# Shaping an antibody against an InsJ-like helix-turn-helix protein

The target is the insertion element IS150 protein InsJ-like helix-turn-helix domain-containing protein from Lactiplantibacillus, or possibly one domain of it.

Target sequence: MQRGRRATYEERLAIVDYTLTHANNYQEAADKFNVSYPQVYTWVRKFKQQGAAGLVDHRGRPKQVKPES

The site is mostly helical, with nonpolar side chains among charged and polar ones. The binder is an antibody Fv with a heavy chain (HC) and a light chain (LC), each numbered sequentially.

Starting design: VH: QVQLVQSGAEVKKPGSSVKVSCKASGGTSKNDADSWVRQAPGQGLEYLGWIFPVEDVEKYNEKFKGRVTITADKSTSTAYMELSSLRSEDTAVYYCARYKYSLAGGGFYGAYWGQGTMVTVSS VL: DVVMTQSPLSLPVTLGQPASISCRSSQSLLLENVNGFLYWFQQRPGQSPRRLIYKVSDRDSGVPDRFSGSGSGTDFTLKISRVEAEDVGVYYCMQSAYYPFTFGQGTKLEIK

A model of the two together, with the target as the first chain:
């Protein structure tokens, strides 16, 4: 059964904080916060690479107009 | 509680490298996010980078242009910072810092600090 | 890089009086309206830095309740309600919203 769901930015921060302070146990964090393992893995990875700014959700942001070729 | 003990002071010539160690004892060592910060004499604090050894993820301040390498040895709970191509302006006290678990979230950085390692670069 | 600007840089205070230190960032530290990416450190003479405040306003373990942090966005404040002799040292704010993490210049608190 898939357990993925949309999480708010504040929830993503809390999930990352929990994971990093509980021996990087991604499955435990996924179970505790009712999210999927891939979601936890992705958020933790982004945080480790970019800090808190890495958890910002960029979906729905109008950006880069693709160049015409 | 977690204690961070750093290697002793070093005097280096320009162009050489230095490797500073930071050994953690007490508390849990499983939360291995390590940060490195330096302080030139009479100056403020400057961030060098961090590492998460379990995931082999490191991020450096681009100011140092690849001269900094941060590594960790989980079996000995020891982190290392190596700075290459030393210049006189690299003379500073180098600190390791480690985060502490925070129930409130967002409290990752700078909870524990090593005693500092003076690195003097002189020609 | 995000520039953190502290004011004042030198803060002489009479024992028992309040002290206030301002920290301003060159850009907002709010990320999706979350306000938590500002720290305060104390460095006593001859010692390593010590974390006082994390998450803008949360006191670290063992920090007296005379220390308080506040602020949001670009403007942050550290207050000491009654300065004691042991409070002498340099105080730094640090932002963790954007990499690289950056510190303010420091505020030297002295007893006059």
């Amino acid at each position: 059964m898939q357990r993925g769901r949309r999480a708010t930015y504040e929830e993503r921060l809390a999930i990352v904080d929990y994971t990093l302070t509980h021996a990087n146990n991604y499955q435990e964090a996924a179970d505790k916060f009712n999210v999927s393992y891939p979601q936890v893995y992705t958020w933790v990875r982004k945080f480790k690479q970019q800090g808190a700014a890495g958890l910002v959700d960029h979906r729905g942001r109008p950006k880069q107009v693709k160049p015409e070729s | 509680q977690v204690q961070l003990v750093q290697s002793g002071a070093e005097v280096k010539k320009p162009g050489s490298s230095v490797k500073v160690s930071c050994k953690a004892s007490g508390g849990t060592s499983k939360n291995d996010a390590d940060s490195w910060v330096r302080q030139a004499p009479g100056q403020g604090l400057e961030y060098l980078g961090w590492i998460f050894p379990v995931e082999d993820v490191e991020k450096y301040n681009e100011k140092f242009k690849g001269r900094v390498t941060i590594t960790a040895d989980k079996s000995t709970s020891t982190a290392y910072m190596e700075l290459s191509s030393l210049r006189s302006e690299d003379t500073a006290v180098y600190y390791c810092a480690r985060y502490k678990y925070s129930l409130a979230g967002g409290g990752f950085y700078g909870a524990y600090w090593g005693q500092g390692t003076m690195v003097t670069v002189s020609s | 890089d995000v520039v953190m600007t502290q004011s004042p840089l030198s803060l002489p205070v009479t024992l028992g009086q309040p002290a206030s230190i301002s920290c301003r960032s060159s850009q907002s530290l709010l990320l999706e309206n979350v306000n938590g990416f500002l720290y305060w450190f104390q460095q006593r003479p001859g010692q390593s830095p010590r974390r006082l405040i994390y998450k803008v306003s949360d006191r670290d373990s063992g920090v007296p309740d005379r220390f308080s942090g506040s602020g949001s966005g670009t403007d942050f404040t550290l207050k000491i309600s009654r300065v004691e002799a042991e409070d002498v040292g340099v105080y730094y704010c640090m932002q963790s919203a954007y990499y690289p993490f950056t510190f303010g210049q420091g505020t030297k608190l002295e007893i006059k």

All structures and binding outcomes described here come from computation, not measurement. Each variant is built on, and compared with, the current lead, initially the starting design.

## 1. LC Leu31Val and Glu32Leu

Q: In CDR-L1, LC Leu31 touches target Tyr9, Ala52, Ala53 and Val56. LC Glu32 contacts target Tyr9 and Val56, forms a salt bridge with Arg12 and hydrogen-bonds to the Asp57 backbone. What happens with valine and leucine in their places?

A: The variant ranks far lower and is dropped. It cannot be placed reliably on the target, so contacts cannot explain the result, and neither substitution can be blamed alone.

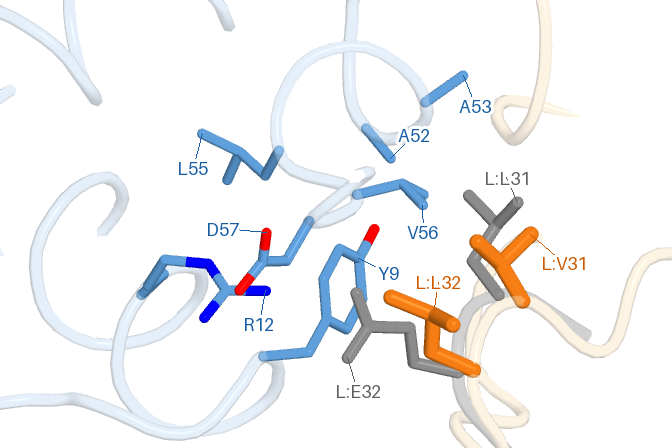
LC Leu31Val and Glu32Leu are overlaid on the earlier pose, with old side chains gray, new ones orange and target residues, including Tyr9, Arg12 and Val56, blue. Throughout, dashed lines are the polar contacts of just the one model drawn; some don't hold up in repeat predictions, and the text doesn't count them.

## 2. HC Val57Phe

Q: HC Val57, in CDR-H2, rests against target Lys48. How does phenylalanine compare?

A: Predicted affinity rises, and this becomes the current lead. The ring reaches both target Lys48 and Gln49, probably covering more surface than valine can. LC Tyr99 also gains contact with target Gln50.

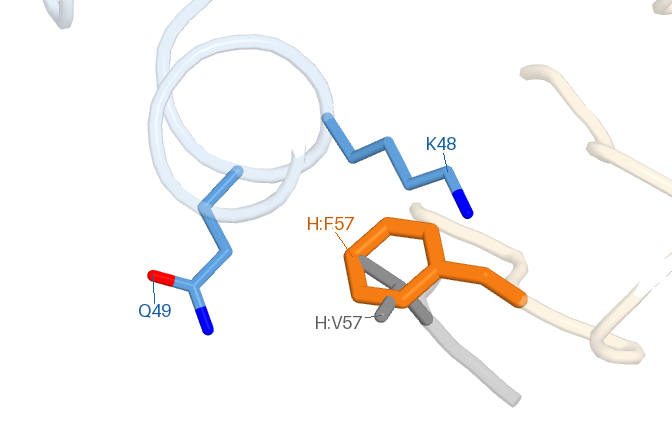
HC Val57Phe is shown beside target Lys48 and Gln49.

## 3. LC Phe37Tyr

Q: LC Phe37, in CDR-L1, touches target Tyr9, Leu13 and Ala52. What does adding a hydroxyl do?

A: Predicted affinity is about unchanged, and the current lead stays. Tyrosine keeps target Ala52 and hydrogen-bonds to Tyr9, perhaps offsetting its lost packing against Tyr9 and Leu13.

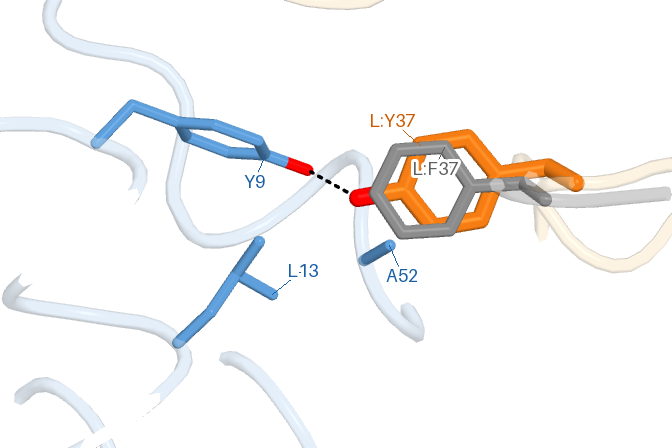
LC Phe37Tyr appears with target Tyr9, Leu13 and Ala52.

## 4. HC Phe108Ser

Q: HC Phe108, in CDR-H3, lies against target Phe47. What if it becomes serine?

A: The substitution is expected to reduce affinity and is not kept. Serine makes no lasting target contact, so the lost aromatic packing is the likely cost.

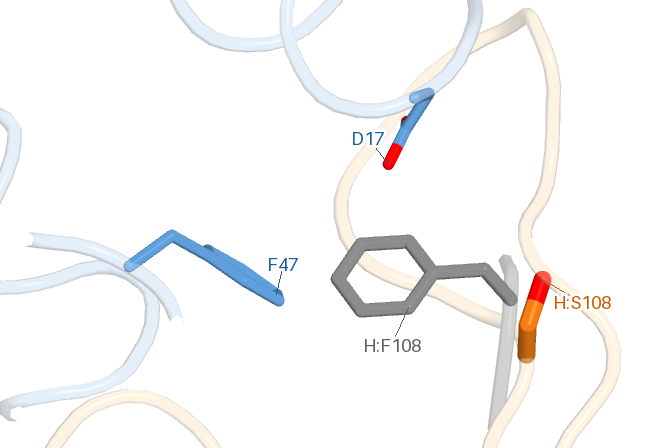
HC Phe108Ser is drawn with target Asp17 and Phe47.

## 5. HC Phe52Trp

Q: HC Phe52, in CDR-H2, contacts target Leu20 and Lys48. How does tryptophan fare?

A: It ranks lower and is set aside. Tryptophan keeps both contacts and adds target Phe47, while HC Glu55 shifts its packing from target Tyr26 to Lys48. The larger ring may disturb its neighbours, though the contacts give no clear explanation.

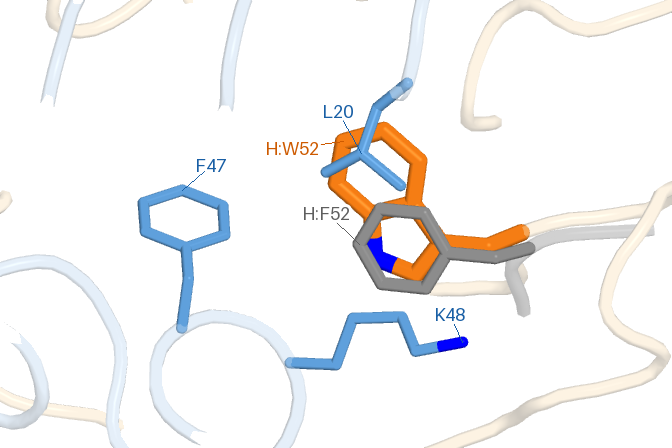
HC Phe52Trp is shown with target Leu20, Phe47 and Lys48.

## 6. HC Phe57Trp and LC Ala97Met

Q: HC Phe57 touches target Lys48 and Gln49, and LC Ala97, in CDR-L3, shares a backbone hydrogen bond with target Ala53. What follows from enlarging both?

A: Predicted affinity falls sharply, and neither is kept. The backbone bond survives, and tryptophan contacts target Phe47 and Lys48, bonding to the latter's backbone. However, the pose shifts and HC Trp50 loses both of those residues. Crowding from either substitution could be responsible.

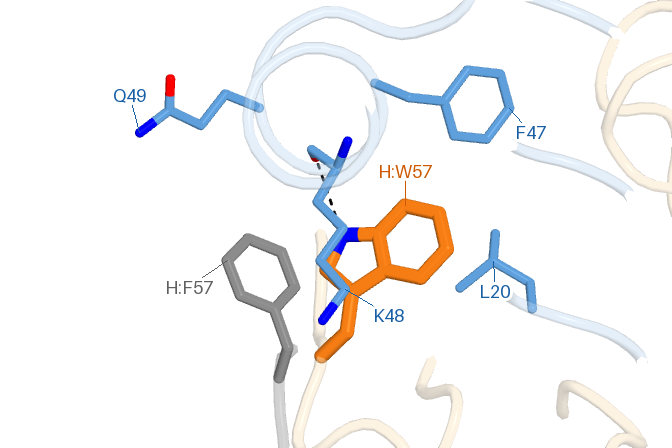
HC Phe57Trp appears with target Leu20, Phe47, Lys48 and Gln49.

## 7. HC Gly106Tyr

Q: HC Gly106, in CDR-H3, has no consistent target contact. What does tyrosine do here?

A: The predicted effect is positive, making this the current lead. Tyrosine lies against target Leu13 and hydrogen-bonds to Glu10. A ring with a polar tip plausibly suits this boundary between nonpolar and charged surface.

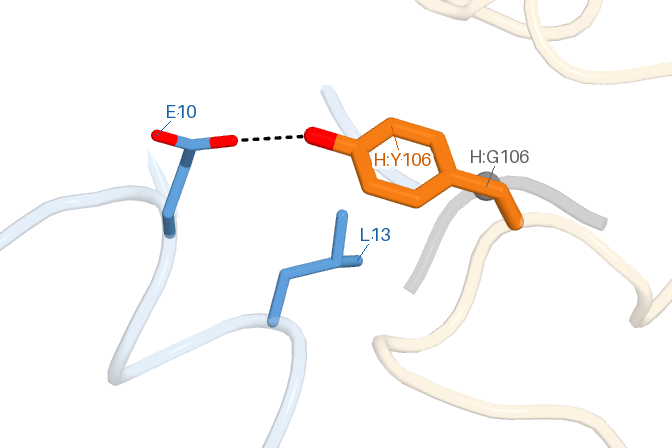
HC Gly106Tyr is drawn beside target Glu10 and Leu13.

## 8. HC Glu55Ala and Tyr101Phe

Q: HC Glu55, in CDR-H2, touches target Asn24 and Tyr26, hydrogen-bonds to Tyr26 and forms a salt bridge with Lys48. HC Tyr101, in CDR-H3, touches target Thr21. What if they become alanine and phenylalanine?

A: The pair is expected to enhance affinity and joins the current lead. Alanine meets target Leu20 and bonds through its backbone to Asn24, while phenylalanine contacts target Leu20, Thr21 and Phe47. HC Leu103 gains target Leu13, although HC Trp50 and Phe52 lose target Lys48. Broader nonpolar packing may outweigh the lost polar bonds, but the credit cannot be divided.

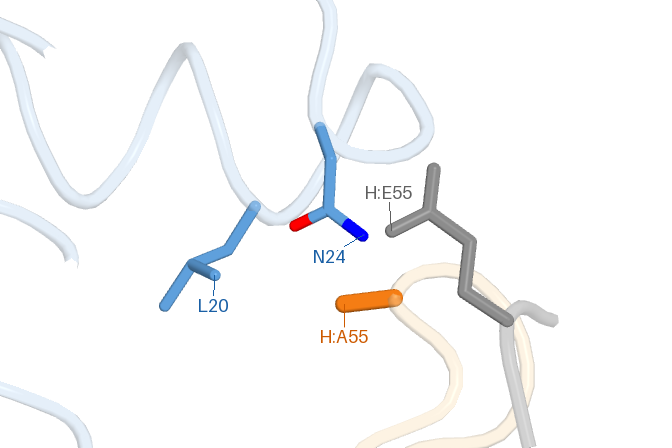
HC Glu55Ala is shown with target Leu20 and Asn24, the old binder overlaid on the new pose.

## 9. HC Leu103His

Q: HC Leu103, in CDR-H3, contacts target Leu13, Val16, Asp17 and Phe47, and its backbone bonds to Asp17. How does histidine compare?

A: Predicted affinity falls, so leucine stays. Histidine retains only the backbone bond and the contact with target Phe47. Its flat, polar ring probably fits this largely hydrophobic patch less well.

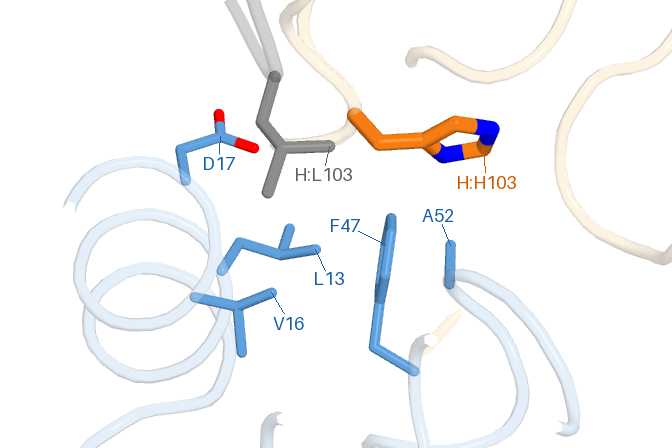
HC Leu103His appears with target Leu13, Val16, Asp17 and Phe47.

## 10. LC Phe37Met

Q: LC Phe37 now touches target Tyr9 and Ala52. What happens with methionine?

A: The variant ranks about level and is not adopted. Methionine keeps target Ala52 but loses Tyr9, suggesting that a ring is not essential here.

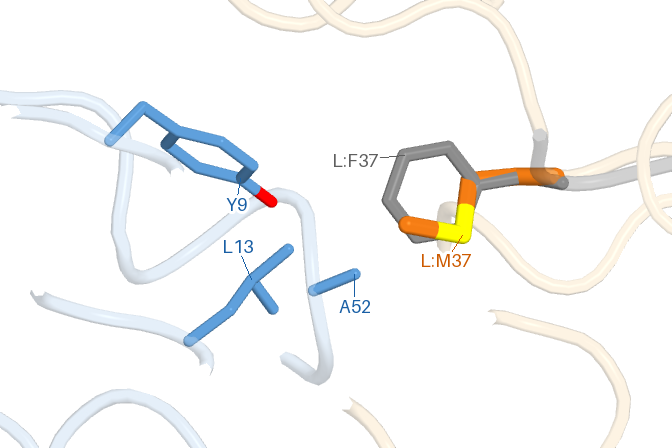
LC Phe37Met is drawn with target Tyr9, Leu13 and Ala52.

## 11. LC Glu32Gly

Q: LC Glu32 still touches target Tyr9 and Val56, pairs with Arg12 and bonds to the Asp57 backbone. What does removing its side chain do?

A: The predicted effect is roughly neutral, leaving the current lead in place. Glycine only grazes target Tyr9, so the contacts do not explain this tolerance. Perhaps glutamate's bonds barely repay the cost of shedding water.

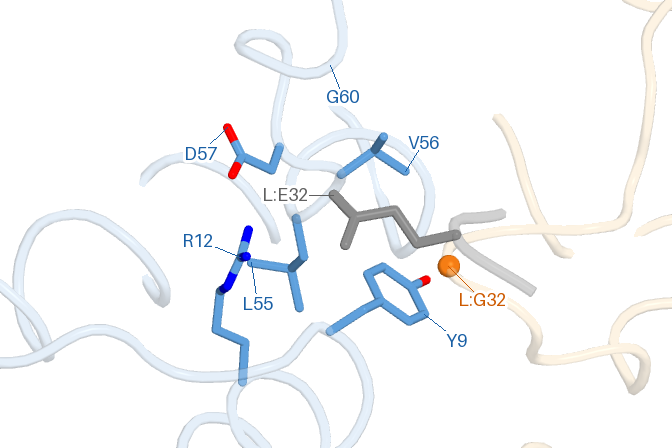
LC Glu32Gly is shown with target Tyr9, Arg12, Val56 and Asp57.

## 12. HC Lys30Asn and LC Glu32Trp

Q: HC Lys30, in CDR-H1, brushes target Thr21, while LC Glu32 engages target Tyr9, Arg12, Val56 and Asp57. How do asparagine and tryptophan fare?

A: The variant ranks lower and is dropped. Asparagine has no stable target contact, and tryptophan lies against target Tyr9, Val56 and Asp57 without glutamate's polar bonds. Since glycine is tolerated, tryptophan's bulk or the HC substitution is a likelier cause than those lost bonds.

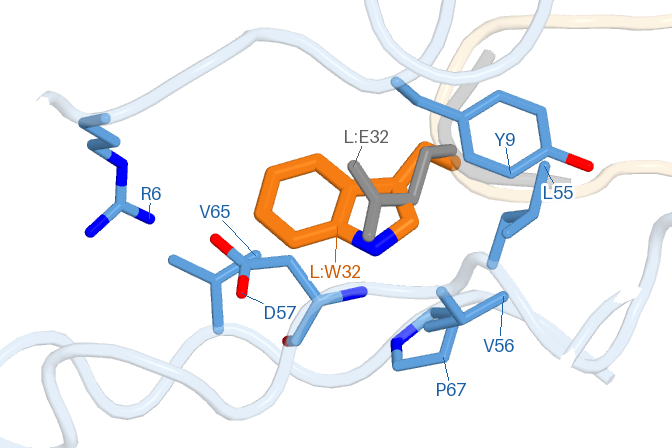
LC Glu32Trp appears with target Tyr9, Val56 and Asp57.

## 13. HC Phe52Thr and LC Tyr98Leu

Q: HC Phe52 now rests on target Leu20 and Thr21, and LC Tyr98, in CDR-L3, on target Ala53. What if they become threonine and leucine?

A: The predicted effect is negative, and neither is kept. Leucine preserves the target Ala53 contact, whereas threonine loses both partners. That points toward HC position 52 without isolating it.

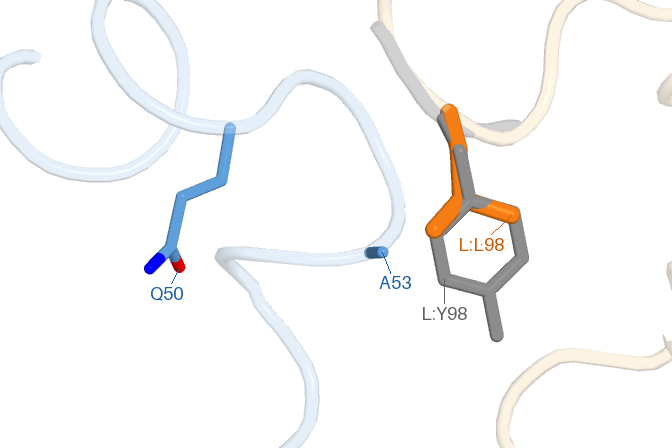
LC Tyr98Leu is drawn beside target Gln50 and Ala53.

## 14. HC Leu103Lys

Q: HC Leu103 sits against target Leu13, Val16, Asp17 and Phe47. What does lysine do there?

A: Predicted affinity falls steeply, and leucine remains. Lysine forms no salt bridge with target Asp17 and merely skims Ala14, while HC Phe101 loses target Phe47. Burying a charge in this patch is probably too costly.

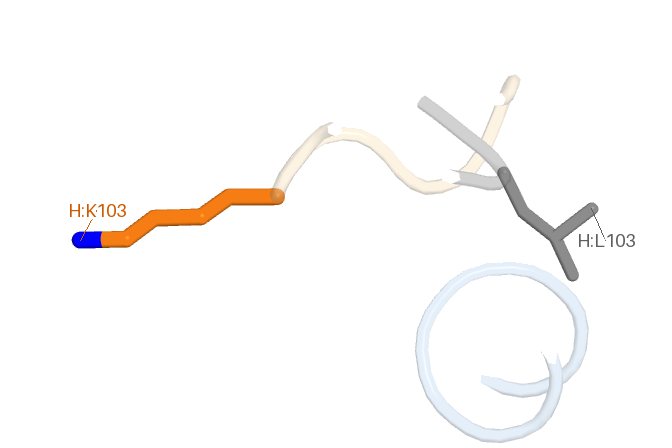
HC Leu103Lys is shown with the old binder overlaid on the new pose.

## 15. LC Ser96Val

Q: LC Ser96, in CDR-L3, makes marginal contact with target Ala52. How does valine compare?

A: Predicted affinity holds about steady, and serine stays. Valine's contact is equally faint, suggesting that neither side chain contributes much directly.

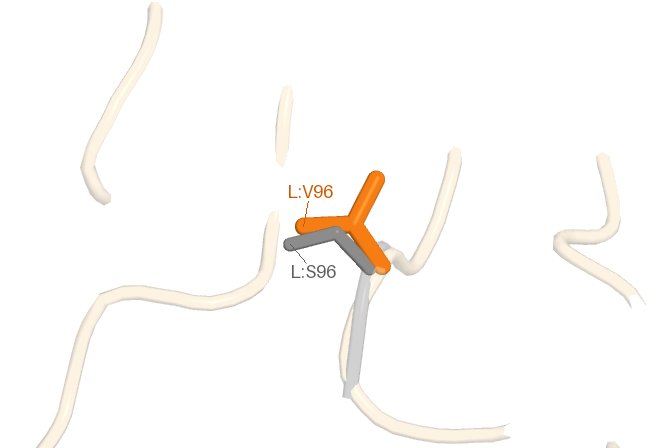
LC Ser96Val is seen in close-up.

## 16. HC Phe52Ile and Phe57Ile

Q: HC Phe52 touches target Leu20 and Thr21, and HC Phe57 touches target Lys48. What happens with isoleucine at both?

A: The pair is expected to reduce affinity and is not adopted. HC Ile57 contacts target Phe47 and Lys48, but HC Ile52 has no steady partner and HC Val54 loses target Ala23. Shorter reach at HC position 52 is a plausible cause, though either substitution could contribute.

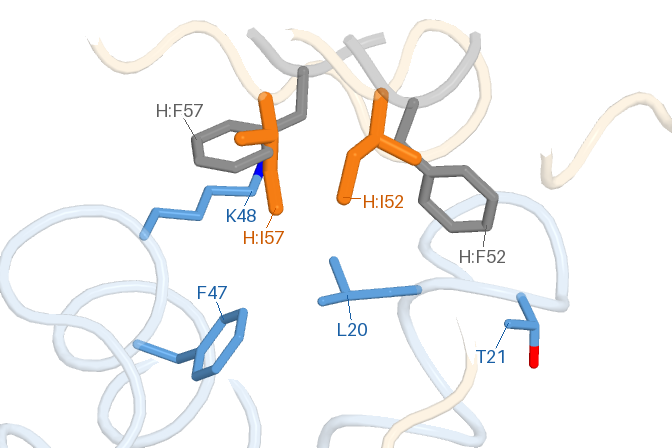
HC Phe52Ile and Phe57Ile appear with target Leu20, Thr21, Phe47 and Lys48.

## What the target asks of a binder

Variant 8 is the overall best. It carries HC Val57Phe, Gly106Tyr, Glu55Ala and Tyr101Phe, ranks far higher than the start and has a confidently predicted interface.

Final design: VH: QVQLVQSGAEVKKPGSSVKVSCKASGGTSKNDADSWVRQAPGQGLEYLGWIFPVADFEKYNEKFKGRVTITADKSTSTAYMELSSLRSEDTAVYYCARYKFSLAGYGFYGAYWGQGTMVTVSS VL: DVVMTQSPLSLPVTLGQPASISCRSSQSLLLENVNGFLYWFQQRPGQSPRRLIYKVSDRDSGVPDRFSGSGSGTDFTLKISRVEAEDVGVYYCMQSAYYPFTFGQGTKLEIK

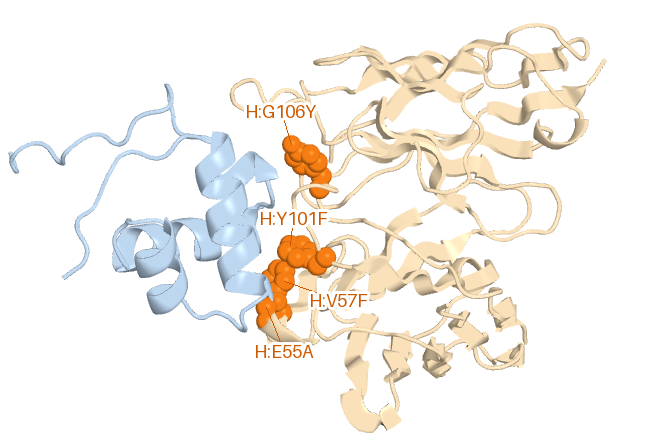
The final complex shows the target in pale blue, the binder in pale orange and side chains that differ from the start as orange spheres.

The predictions favor nonpolar coverage of target Leu13, Val16, Leu20 and Phe47. In CDR-H3, that means leucine at HC 103 and tyrosine at HC 106. Phenylalanine is preferred to serine at HC 108, although its contact is absent from the final interface. In CDR-H2, phenylalanine is favored at HC 52, against target Leu20 and Thr21, and at HC 57, against target Lys48. HC Ala55 and Phe101 are supported as a pair.

The light chain covers target Tyr9, Ala52, Ala53 and Val56. LC Leu31 touches all four and LC Ala97 supplies a backbone bond, so both seem worth keeping, though neither is tested alone. LC 32 tolerates glycine, LC 37 tyrosine or methionine, and LC 96 valine.

The predictions disfavor histidine and especially lysine at HC 103, tryptophan at HC 52, and the tested pairs that shrink HC 52 or put tryptophan at HC 57 or LC 32. Overall, they favor well-fitted hydrophobic side chains over sheer bulk, and neither starting salt bridge appears essential.